# Designing a minibinder for an octopus lipocalin-family protein

How can a pair of helices grip a surface that mixes greasy side chains with amides and charges? Covering a hydrophobic group is generally favorable, but covering a polar one costs it its water, and the binder must offer a partner in exchange. That is the problem posed by this site, made of strands and loops on an octopus lipocalin/cytosolic fatty-acid binding domain-containing protein.

Target sequence: MESFVGKWEQIDDEIPNHDAFLNTAGISEDRKKKMKTKSVIEYQPSGSQWKHVATDKKSKASQSYLFELGVPAVAEDLYGHKFKVVTNIEDRNKMKEVYTEWCDFDVNVVREISGNVMHITLTVKDVSCKVTFKKIV

Starting binder, 79 residues: SSRREREERIAELRRILREQRQLLGESKASLAATLERERKAGSGREREAAREHAATLRRVIALQERDIAETQQELAEAQ

Predicted starting complex, target first:
């Protein structure tokens, strides 16, 4: 987790393959329309746990959840949809997550750090999209 | 007092600026290392991956320089 600590700002103007990913996940058109904003992600230690914070760059609305590695946590996305997440560290710079109840299928998420760049690859079935972040603190 | 508040803001902006400069330096070092990997790549696949990462780092560096310029402006206005 140490490498992930800090704030990360999304730099994509448009996310390649995002619509294909959302369609495969079965996300309704109304829900998709809400998901057009850029975000800031923050990881911080919180006692014996970790804290994930996501902030909408435009509205400044935020959502956070506490988690332990390997333990299901209840989370909520920036658009009000509650889900569950299990977070694991594969190596110092690679995090793997599984979302359940975010859509009808498991979402496999890989977060990879290379220097001050974080790539987040989200996959449902065979369809993936990738989001890019830069470290800002 | 308003002097105390201004001094605290200036100190905070200076701390942010130091962190931003450190991140920029790290990104530039990462770019240099990535360009070396591209030059030494043993396959076309490795070379293309290094080129793609270098392009991402160049964009990140440009955005970091913009962030620094904005912080410098805020600092100048606070002084």
């Amino acid at each position: 987790m140490e490498s992930f600590v800090g704030k990360w700002e999304q730099i994509d103007d448009e996310i390649p393959n995002h619509d294909a990913f959302l369609n495969t996940a079965g996300i309704s058109e109304d829900r998709k329309k809400k998901m057009k904003t850029k975000s800031v992600i923050e990881y911080q230690p919180s006692g014996s746990q970790w804290k994930h914070v996501a902030t909408d760059k435009k509205s400044k609305a935020s959502q956070s959840y506490l988690f332990e590695l390997g333990v299901p946590a209840v989370a909520e996305d920036l658009y009000g949809h509650k889900f569950k997440v299990v977070t694991n560290i594969e190596d110092r710079n690679k995090m793997k997550e599984v979302y359940t109840e975010w859509c009808d299928f498991d979402v496999n998420v890989v977060r990879e750090i290379s220097g001050n760049v974080m790539h987040i690859t989200l996959t449902v079935k065979d369809v993936s999209c990738k989001v890019t972040f830069k470290k800002i603190v | 007092s308003s002097r105390r508040e201004r001094e605290e803001r200036i100190a905070e902006l200076r701390r942010i600026l130091r962190e931003q400069r450190q991140l920029l330096g790290e990104s530039k070092a990462s770019l240099a290392a990535t360009l070396e990997r591209e030059r030494k790549a043993g396959s076309g696949r490795e070379r293309e991956a290094a080129r793609e990462h270098a392009a991402t780092l160049r964009r990140v560096i440009a955005l970091q320089e913009r962030d620094i310029a904005e912080t410098q402006q805020e600092l100048a206005e606070a002084q």

All structures and binding effects here are inferred by computation, and none is an experimental observation.

At the start, binder helix 1 lies by target N116, K135 and I136, while helix 2 reaches target I11, D13, S114, V117 and K134. Every edit is to the binder. Each trial is made on, and compared with, the best design so far, called the template; edits are dropped unless stated otherwise.

## Trial 1: L23→V

Q: Binder L23, in helix 1, rests against target K135 and I136, and its backbone hydrogen-bonds to target N116. What does L23→V do?

A: The modelled interface deteriorates. V23 keeps the backbone bond but loses both side-chain contacts, probably because valine is too short. New contacts from binder H53 to target S114 and binder Q64 to the target K135 backbone do not compensate.

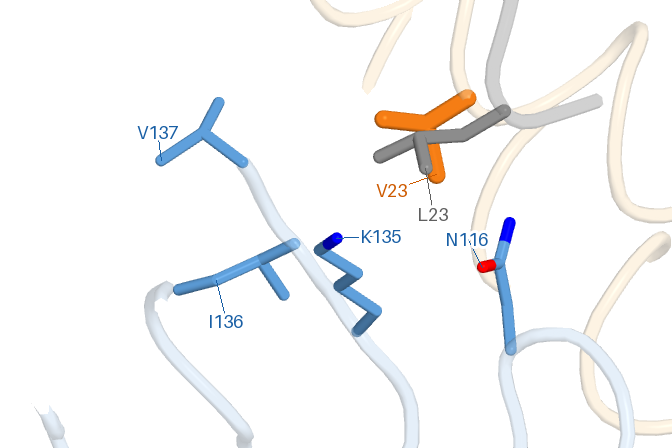
L23→V beside target N116, K135, I136 and V137, with the old side chain gray, the new one orange and target residues blue. These views use one predicted model apiece and draw its polar contacts as dashes; the text counts only contacts that most of the models share.

## Trial 2: S27→Y and E52→D

Q: Binder S27, in helix 1, hydrogen-bonds to target N116, while binder E52 has no lasting target contact. How do S27→Y and E52→D fare together?

A: They are predicted to impair binding severely, and the binder cannot be placed reliably. A large ring may crowd the space serine occupied, though the edits are not separated.

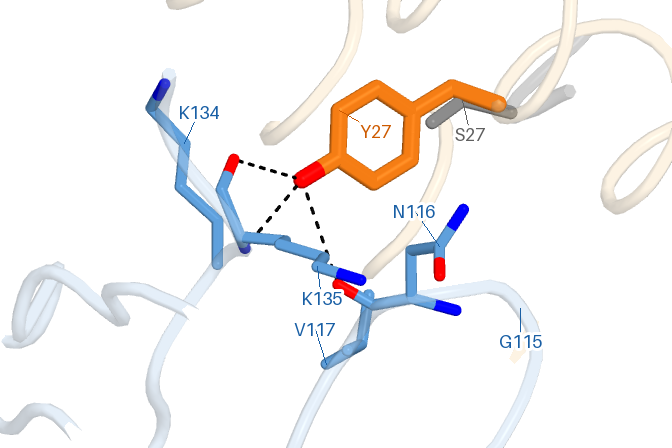
S27→Y with target G115, N116, V117, K134 and K135.

## Trial 3: L23→H

Q: What if L23→H sets a polar ring where leucine meets target K135 and I136?

A: The predicted effect is negative. H23 retains the backbone bond to target N116 but leans against target N116 and V137 instead. Like valine, it leaves K135 and I136, suggesting that leucine's shape suits them.

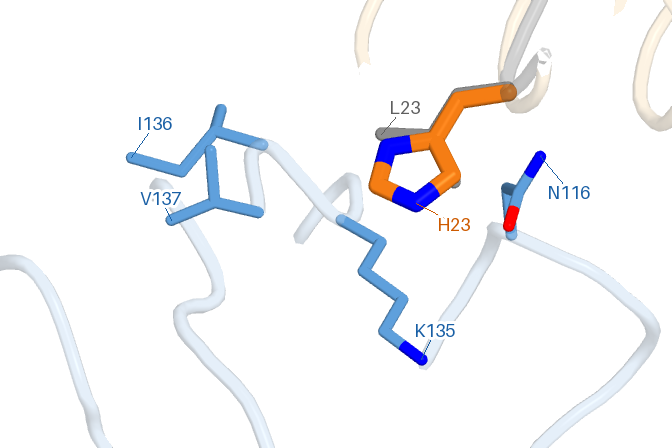
L23→H near target N116, K135, I136 and V137.

## Trial 4: L23→M and S27→L

Q: L23→M puts a flexible chain at the contact with target K135 and I136, and S27→L replaces a hydrogen-bond partner of target N116. What follows?

A: The pair is predicted to diminish binding sharply, with no dependable placement. Leucine's side chain cannot hydrogen-bond to an amide, which may matter, but methionine could share the blame.

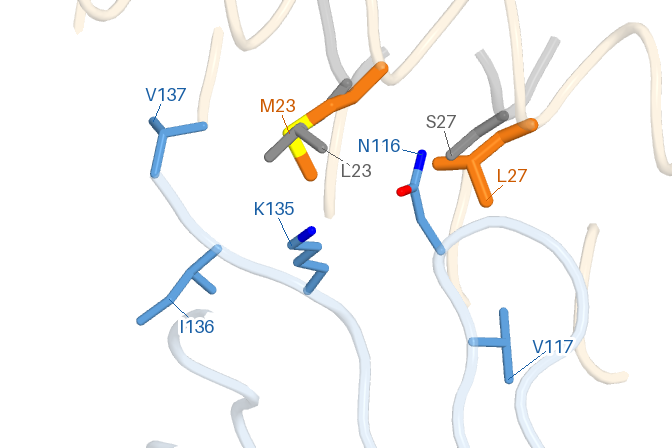
L23→M and S27→L with target N116, V117, K135, I136 and V137.

## Trial 5: L63→Y

Q: In helix 2, binder L63 lies against target I11 and K134. How does the larger ring of L63→Y fare?

A: The modelled interface deteriorates greatly. The binder's position becomes uncertain, so there are no trustworthy contacts to explain why.

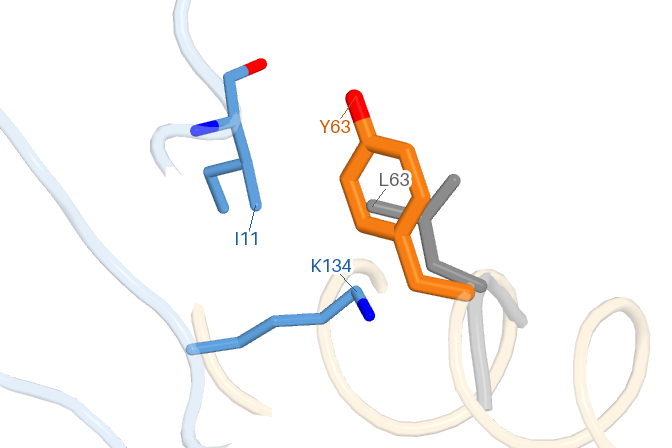
L63→Y with target I11 and K134, the variant laid onto the earlier design's pose.

## Trial 6: L63→E

Q: What happens when L63→E brings a negative charge to leucine's place between target I11 and K134?

A: This is predicted to impair binding, again without a reliable pose. A carboxylate might pair with lysine, but shedding water beside isoleucine may cost too much.

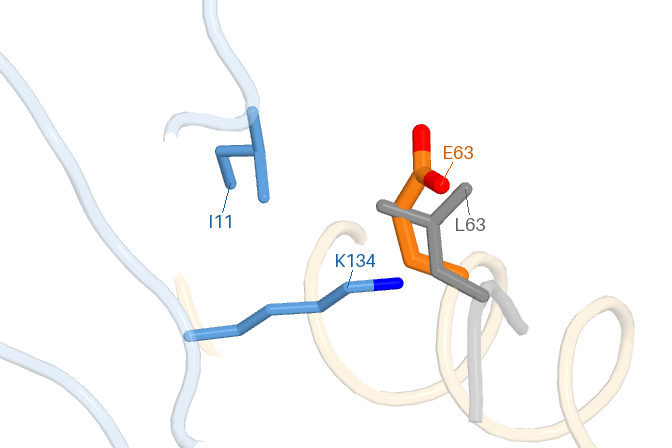
L63→E beside target I11 and K134.

## Trial 7: L63→S

Q: And if L63→S replaces that same leucine, against target I11 and K134, with a small hydroxyl side chain?

A: The modelled interface improves, and this becomes the template. S63 gives up target I11 but nestles against target K134, hydrogen-bonding through both backbone and side chain. Binder I16 and E19 now reach target V137, and binder R59 forms a salt bridge with target D12, although binder H53 loses target V117. A small polar residue plausibly lets the helices settle differently while giving the lysine a partner.

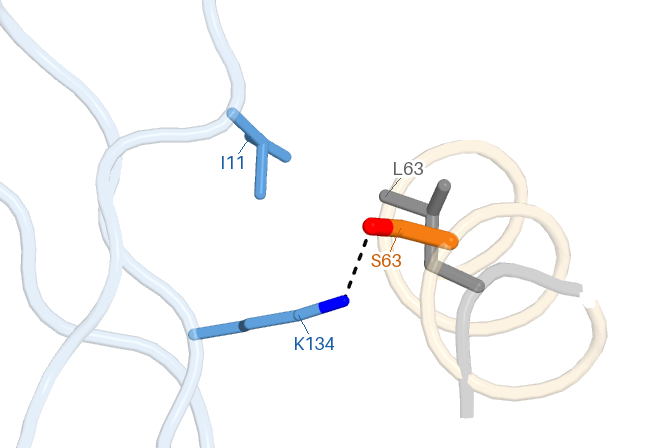
L63→S beside target I11 and K134.

## Trial 8: Q20→E and H53→F

Q: Binder Q20, in helix 1, only grazes target V137, and binder H53, in helix 2, hydrogen-bonds to target S114. What comes of Q20→E with H53→F?

A: The pair is predicted to boost binding, and both edits enter the template. F53 exchanges the hydrogen bond for contact across target S114, V117 and H119, and binder L23 regains its hold on target K135. E20 remains peripheral. The nonpolar ring covering that patch is the likelier cause, though it is not tested alone.

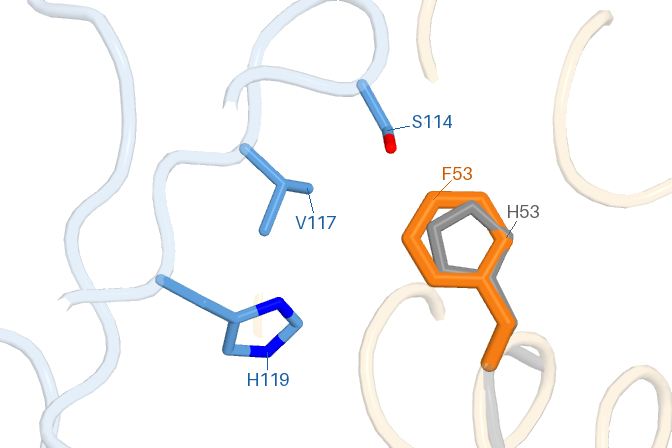
H53→F with target S114, V117 and H119.

## Trial 9: E26→Q and V60→I

Q: Binder E26, in helix 1, hydrogen-bonds to target N116; binder V60, in helix 2, touches target K134. How do the conservative edits E26→Q and V60→I fare?

A: The predicted effect is strongly negative. Q26 still bonds to N116, and I60 adds target I11 and V117 to its K134 contact, but the salt bridge from binder R59 to target D12 disappears. Extra bulk may displace the helix, or the lost charge may matter.

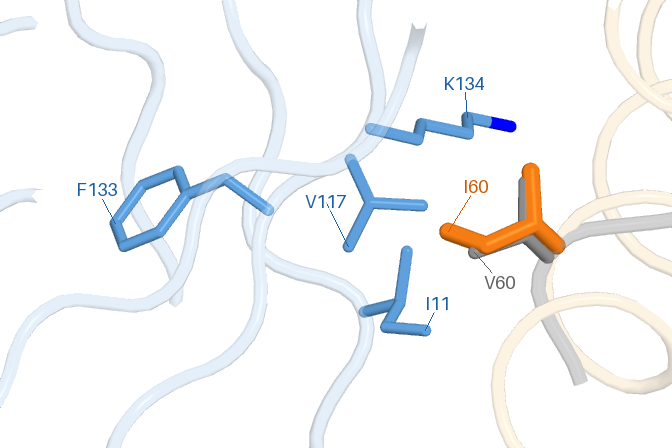
V60→I among target I11, V117, F133 and K134.

## Trial 10: E20→D and V60→I

Q: What if V60→I, at the contact with target K134, comes instead with E20→D, shortening a side chain that skims target V137?

A: Again the modelled interface deteriorates greatly. D20 still skims V137, but the binder adopts another pose, with I60 against target E2, V5 and W50. Isoleucine is common to both setbacks, which makes it suspect without isolating it.

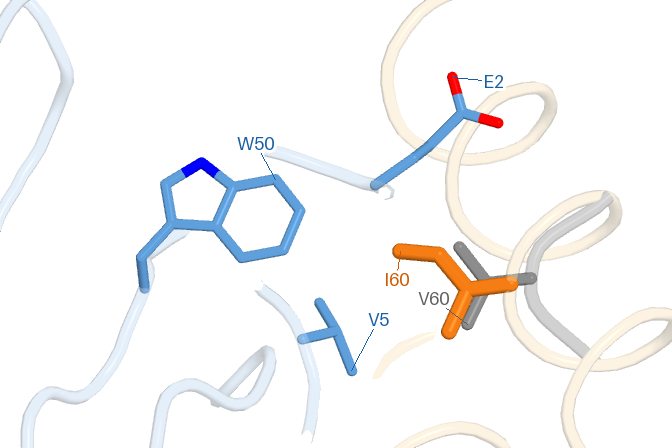
V60→I with target E2, V5 and W50, the old binder laid onto the new pose.

## Trial 11: F53→N and D67→Q

Q: Binder F53 covers target S114, V117 and H119. Binder D67, in helix 2, forms a salt bridge with target K134 but sits near the like charge of target E9. What do F53→N and D67→Q do?

A: They are predicted to diminish binding greatly. The binder relocates, N53 merely brushing target S48 and W50 and Q67 finding no stable partner. Losing both ring and salt bridge probably outweighs any relief from repulsion.

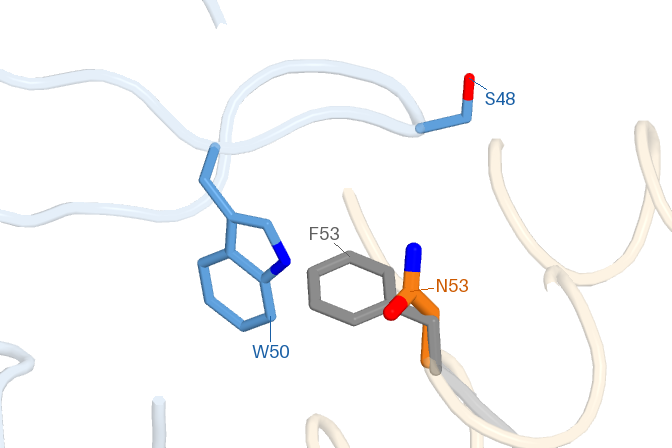
F53→N with target S48 and W50, the old binder laid onto the new pose.

## Trial 12: L23→Q and S63→V

Q: Binder L23 touches target K135 and I136, and binder S63 hydrogen-bonds to target K134. What results from L23→Q with S63→V?

A: The predicted effect is heavily negative. Q23 keeps its backbone bond to target N116 and leans on that residue alone, while V63 touches K134 without hydrogen bonds. Each position seems to lose the chemistry its neighbors suit.

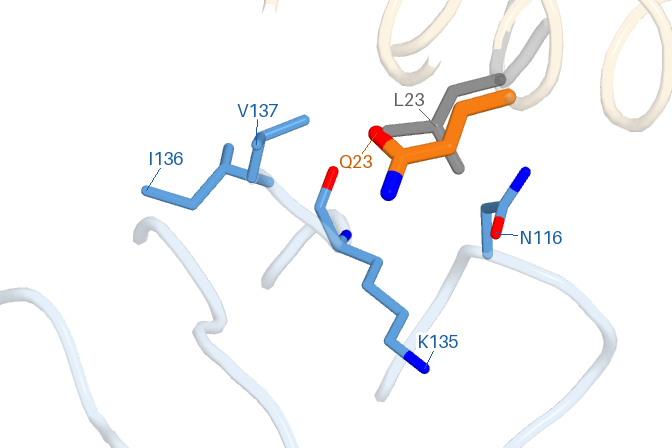
L23→Q near target N116, K135, I136 and V137.

## Trial 13: V60→M

Q: How does V60→M, by itself, fare in place of the valine touching target K134?

A: It is predicted to impair binding. The binder shifts, bringing M60 against target E2, V5, P45 and W50. Together with the isoleucine trials, this suggests that the original arrangement favors a compact residue here.

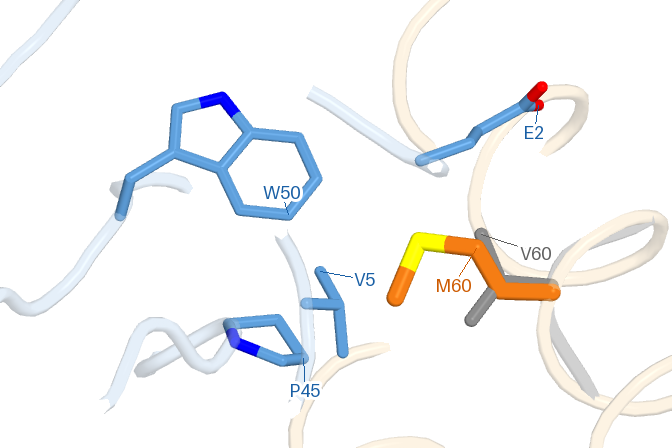
V60→M with target E2, V5, P45 and W50, the old binder laid onto the new pose.

## Trial 14: F53→R and Q64→T

Q: F53→R replaces the ring over target S114, V117 and H119, while Q64→T shortens a helix 2 residue that scarcely reaches target N116 and K134. What is the outcome?

A: The modelled interface deteriorates badly. R53 hydrogen-bonds to target S114 and T64 to target K134, but the ring's broad contact is gone. Binder I16 also loses target V137, and binder L23 loses target N116 and K135. The new bonds apparently cannot repay these losses.

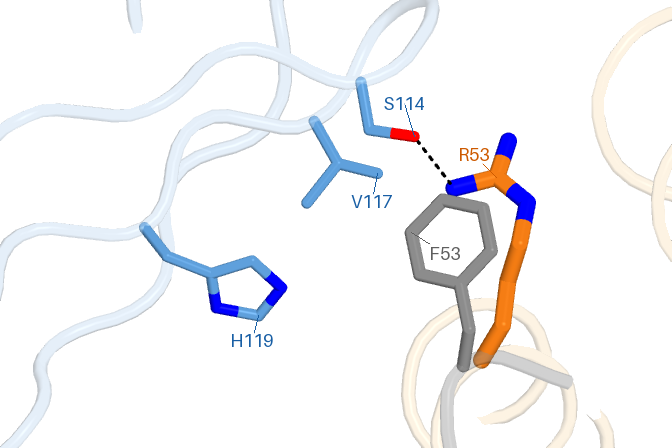
F53→R with target S114, V117 and H119.

## Trial 15: E20→S and R59→K

Q: Binder E20 grazes target V137. Binder R59, in helix 2, lies along target I11 and pairs with target D12. What do E20→S and the charge-preserving R59→K bring?

A: They are predicted to diminish binding. S20 stays marginal, while K59 hardly meets I11 and makes no salt bridge. Arginine's reach and broad tip probably matter as well as its charge.

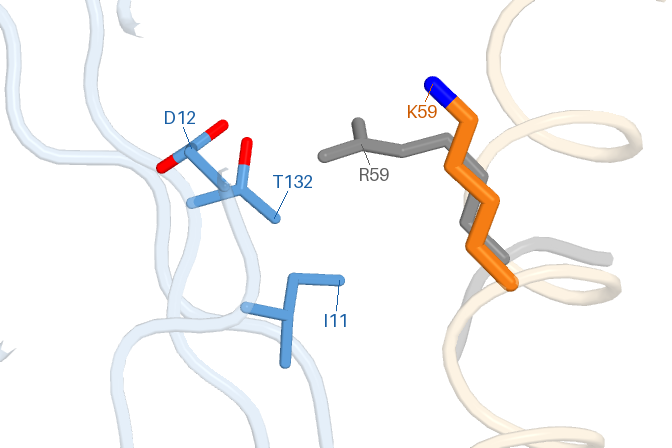
R59→K near target I11, D12 and T132.

## Trial 16: E19→D and E20→R

Q: In helix 1, binder E19 rests on target V137 and binder E20 brushes it. What follows from E19→D and E20→R?

A: The predicted effect is negative. In a different pose, D19 lightly touches target S62 and R20 target K60. Shortening one side chain and reversing the other's charge may disturb the fit at the target's C-terminus, but the contacts do not settle this.

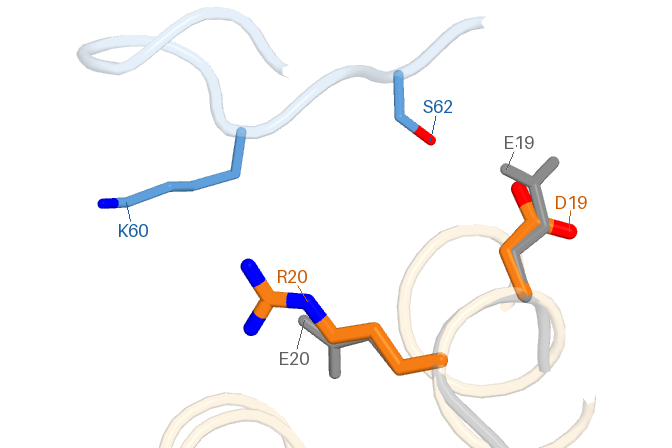
E19→D and E20→R with target K60 and S62, the old binder laid onto the new pose.

## Trial 17: S27→D and Q64→T

Q: In the template, binder S27 now only brushes target N116, and binder Q64 is at the fringe of target N116 and K134. How does S27→D with Q64→T fare?

A: The pair is predicted to boost binding greatly, and both edits join the template. D27 hydrogen-bonds to N116 and T64 to K134, although binder L23 loses its backbone bond to N116. Short polar side chains seem well matched to these partners. Q64→T also appears in trial 14, so that setback more likely reflects F53→R, but neither edit here earns sole credit.

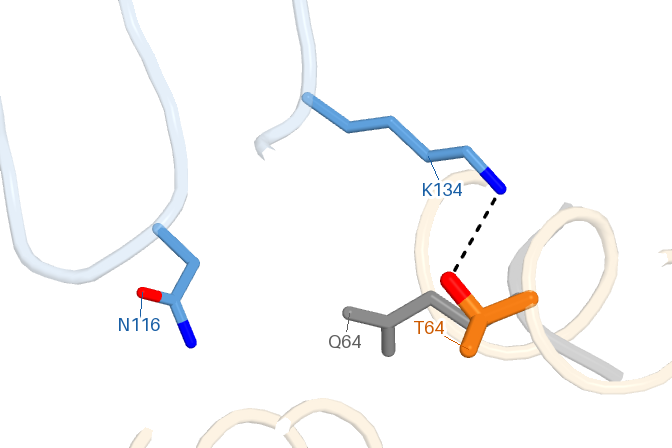
Q64→T beside target N116 and K134.

## Trial 18: I16→F and S63→Y

Q: Binder I16, in helix 1, touches target V137, and binder S63 hydrogen-bonds to target K134. What happens with the aromatic edits I16→F and S63→Y?

A: The modelled interface deteriorates. F16 keeps V137, while Y63 lies against target I11 and K134 and hydrogen-bonds to target K38 and the I11 backbone. Binder T56 gains target V117, and binder R59 bonds to the I11 backbone too. Tyrosine can thus be accommodated here, but serine's lost bonds to K134 may be worth more than these additions.

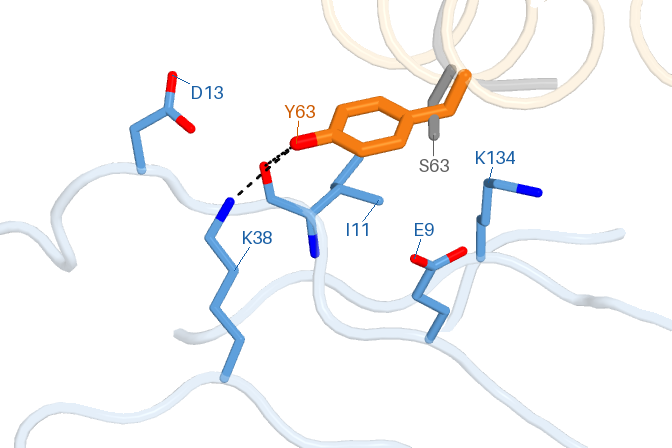
S63→Y among target E9, I11, D13, K38 and K134.

## Trial 19: D27→G and T56→Q

Q: Binder D27 hydrogen-bonds to target N116, while binder T56, in helix 2, lightly touches target V117, H119 and T132. What do D27→G and T56→Q do?

A: They are predicted to impair binding severely. Q56 rests on H119 and hydrogen-bonds to it and T132, but G27 hardly reaches N116. Binder R59 also loses target I11, and binder T64 its bond to target K134. Glycine may loosen helix 1, or glutamine may shift helix 2.

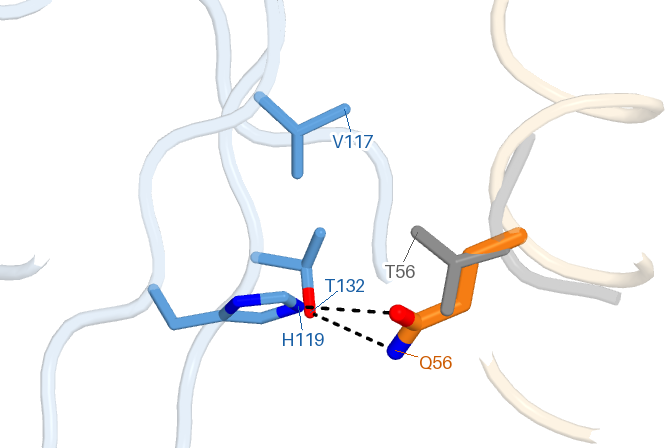
T56→Q with target V117, H119 and T132.

## What this target wants

The best design overall comes from trial 17 and carries Q20→E, S27→D, H53→F, L63→S and Q64→T. Its interface is modelled with confidence, and it is predicted to bind far better than the start.

Final binder: SSRREREERIAELRRILREERQLLGEDKASLAATLERERKAGSGREREAAREFAATLRRVIASTERDIAETQQELAEAQ

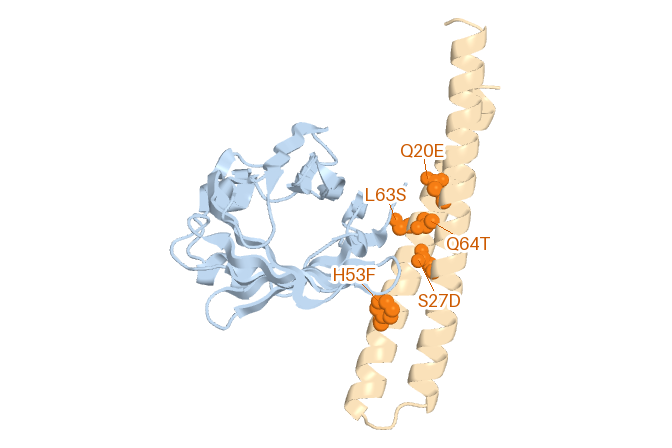
The whole final complex, with the target pale blue, the binder pale orange and side chains that differ from the start as orange spheres.

The predictions favor polar partners for target K134 and N116. Around K134, these are small hydroxyl residues, binder S63 and T64, with a salt bridge from binder D67 and a compact V60 alongside. At N116, they are the carboxylates of binder E26 and D27.

They also favor well-fitted cover nearby: binder F53 over target S114, V117 and H119, binder L23 against target K135 and I136, and binder I16, E19 and E20 around target V137. Binder R59 serves both target I11 and D12.

The predictions disfavor replacing L23, enlarging V60, or putting tyrosine or glutamate at binder position 63. On evidence from paired edits, they also disfavor polar replacements for F53, lysine at 59, and bulky residues or glycine at 27. An added contact appears worthwhile only when the binder keeps its seat and its existing partners.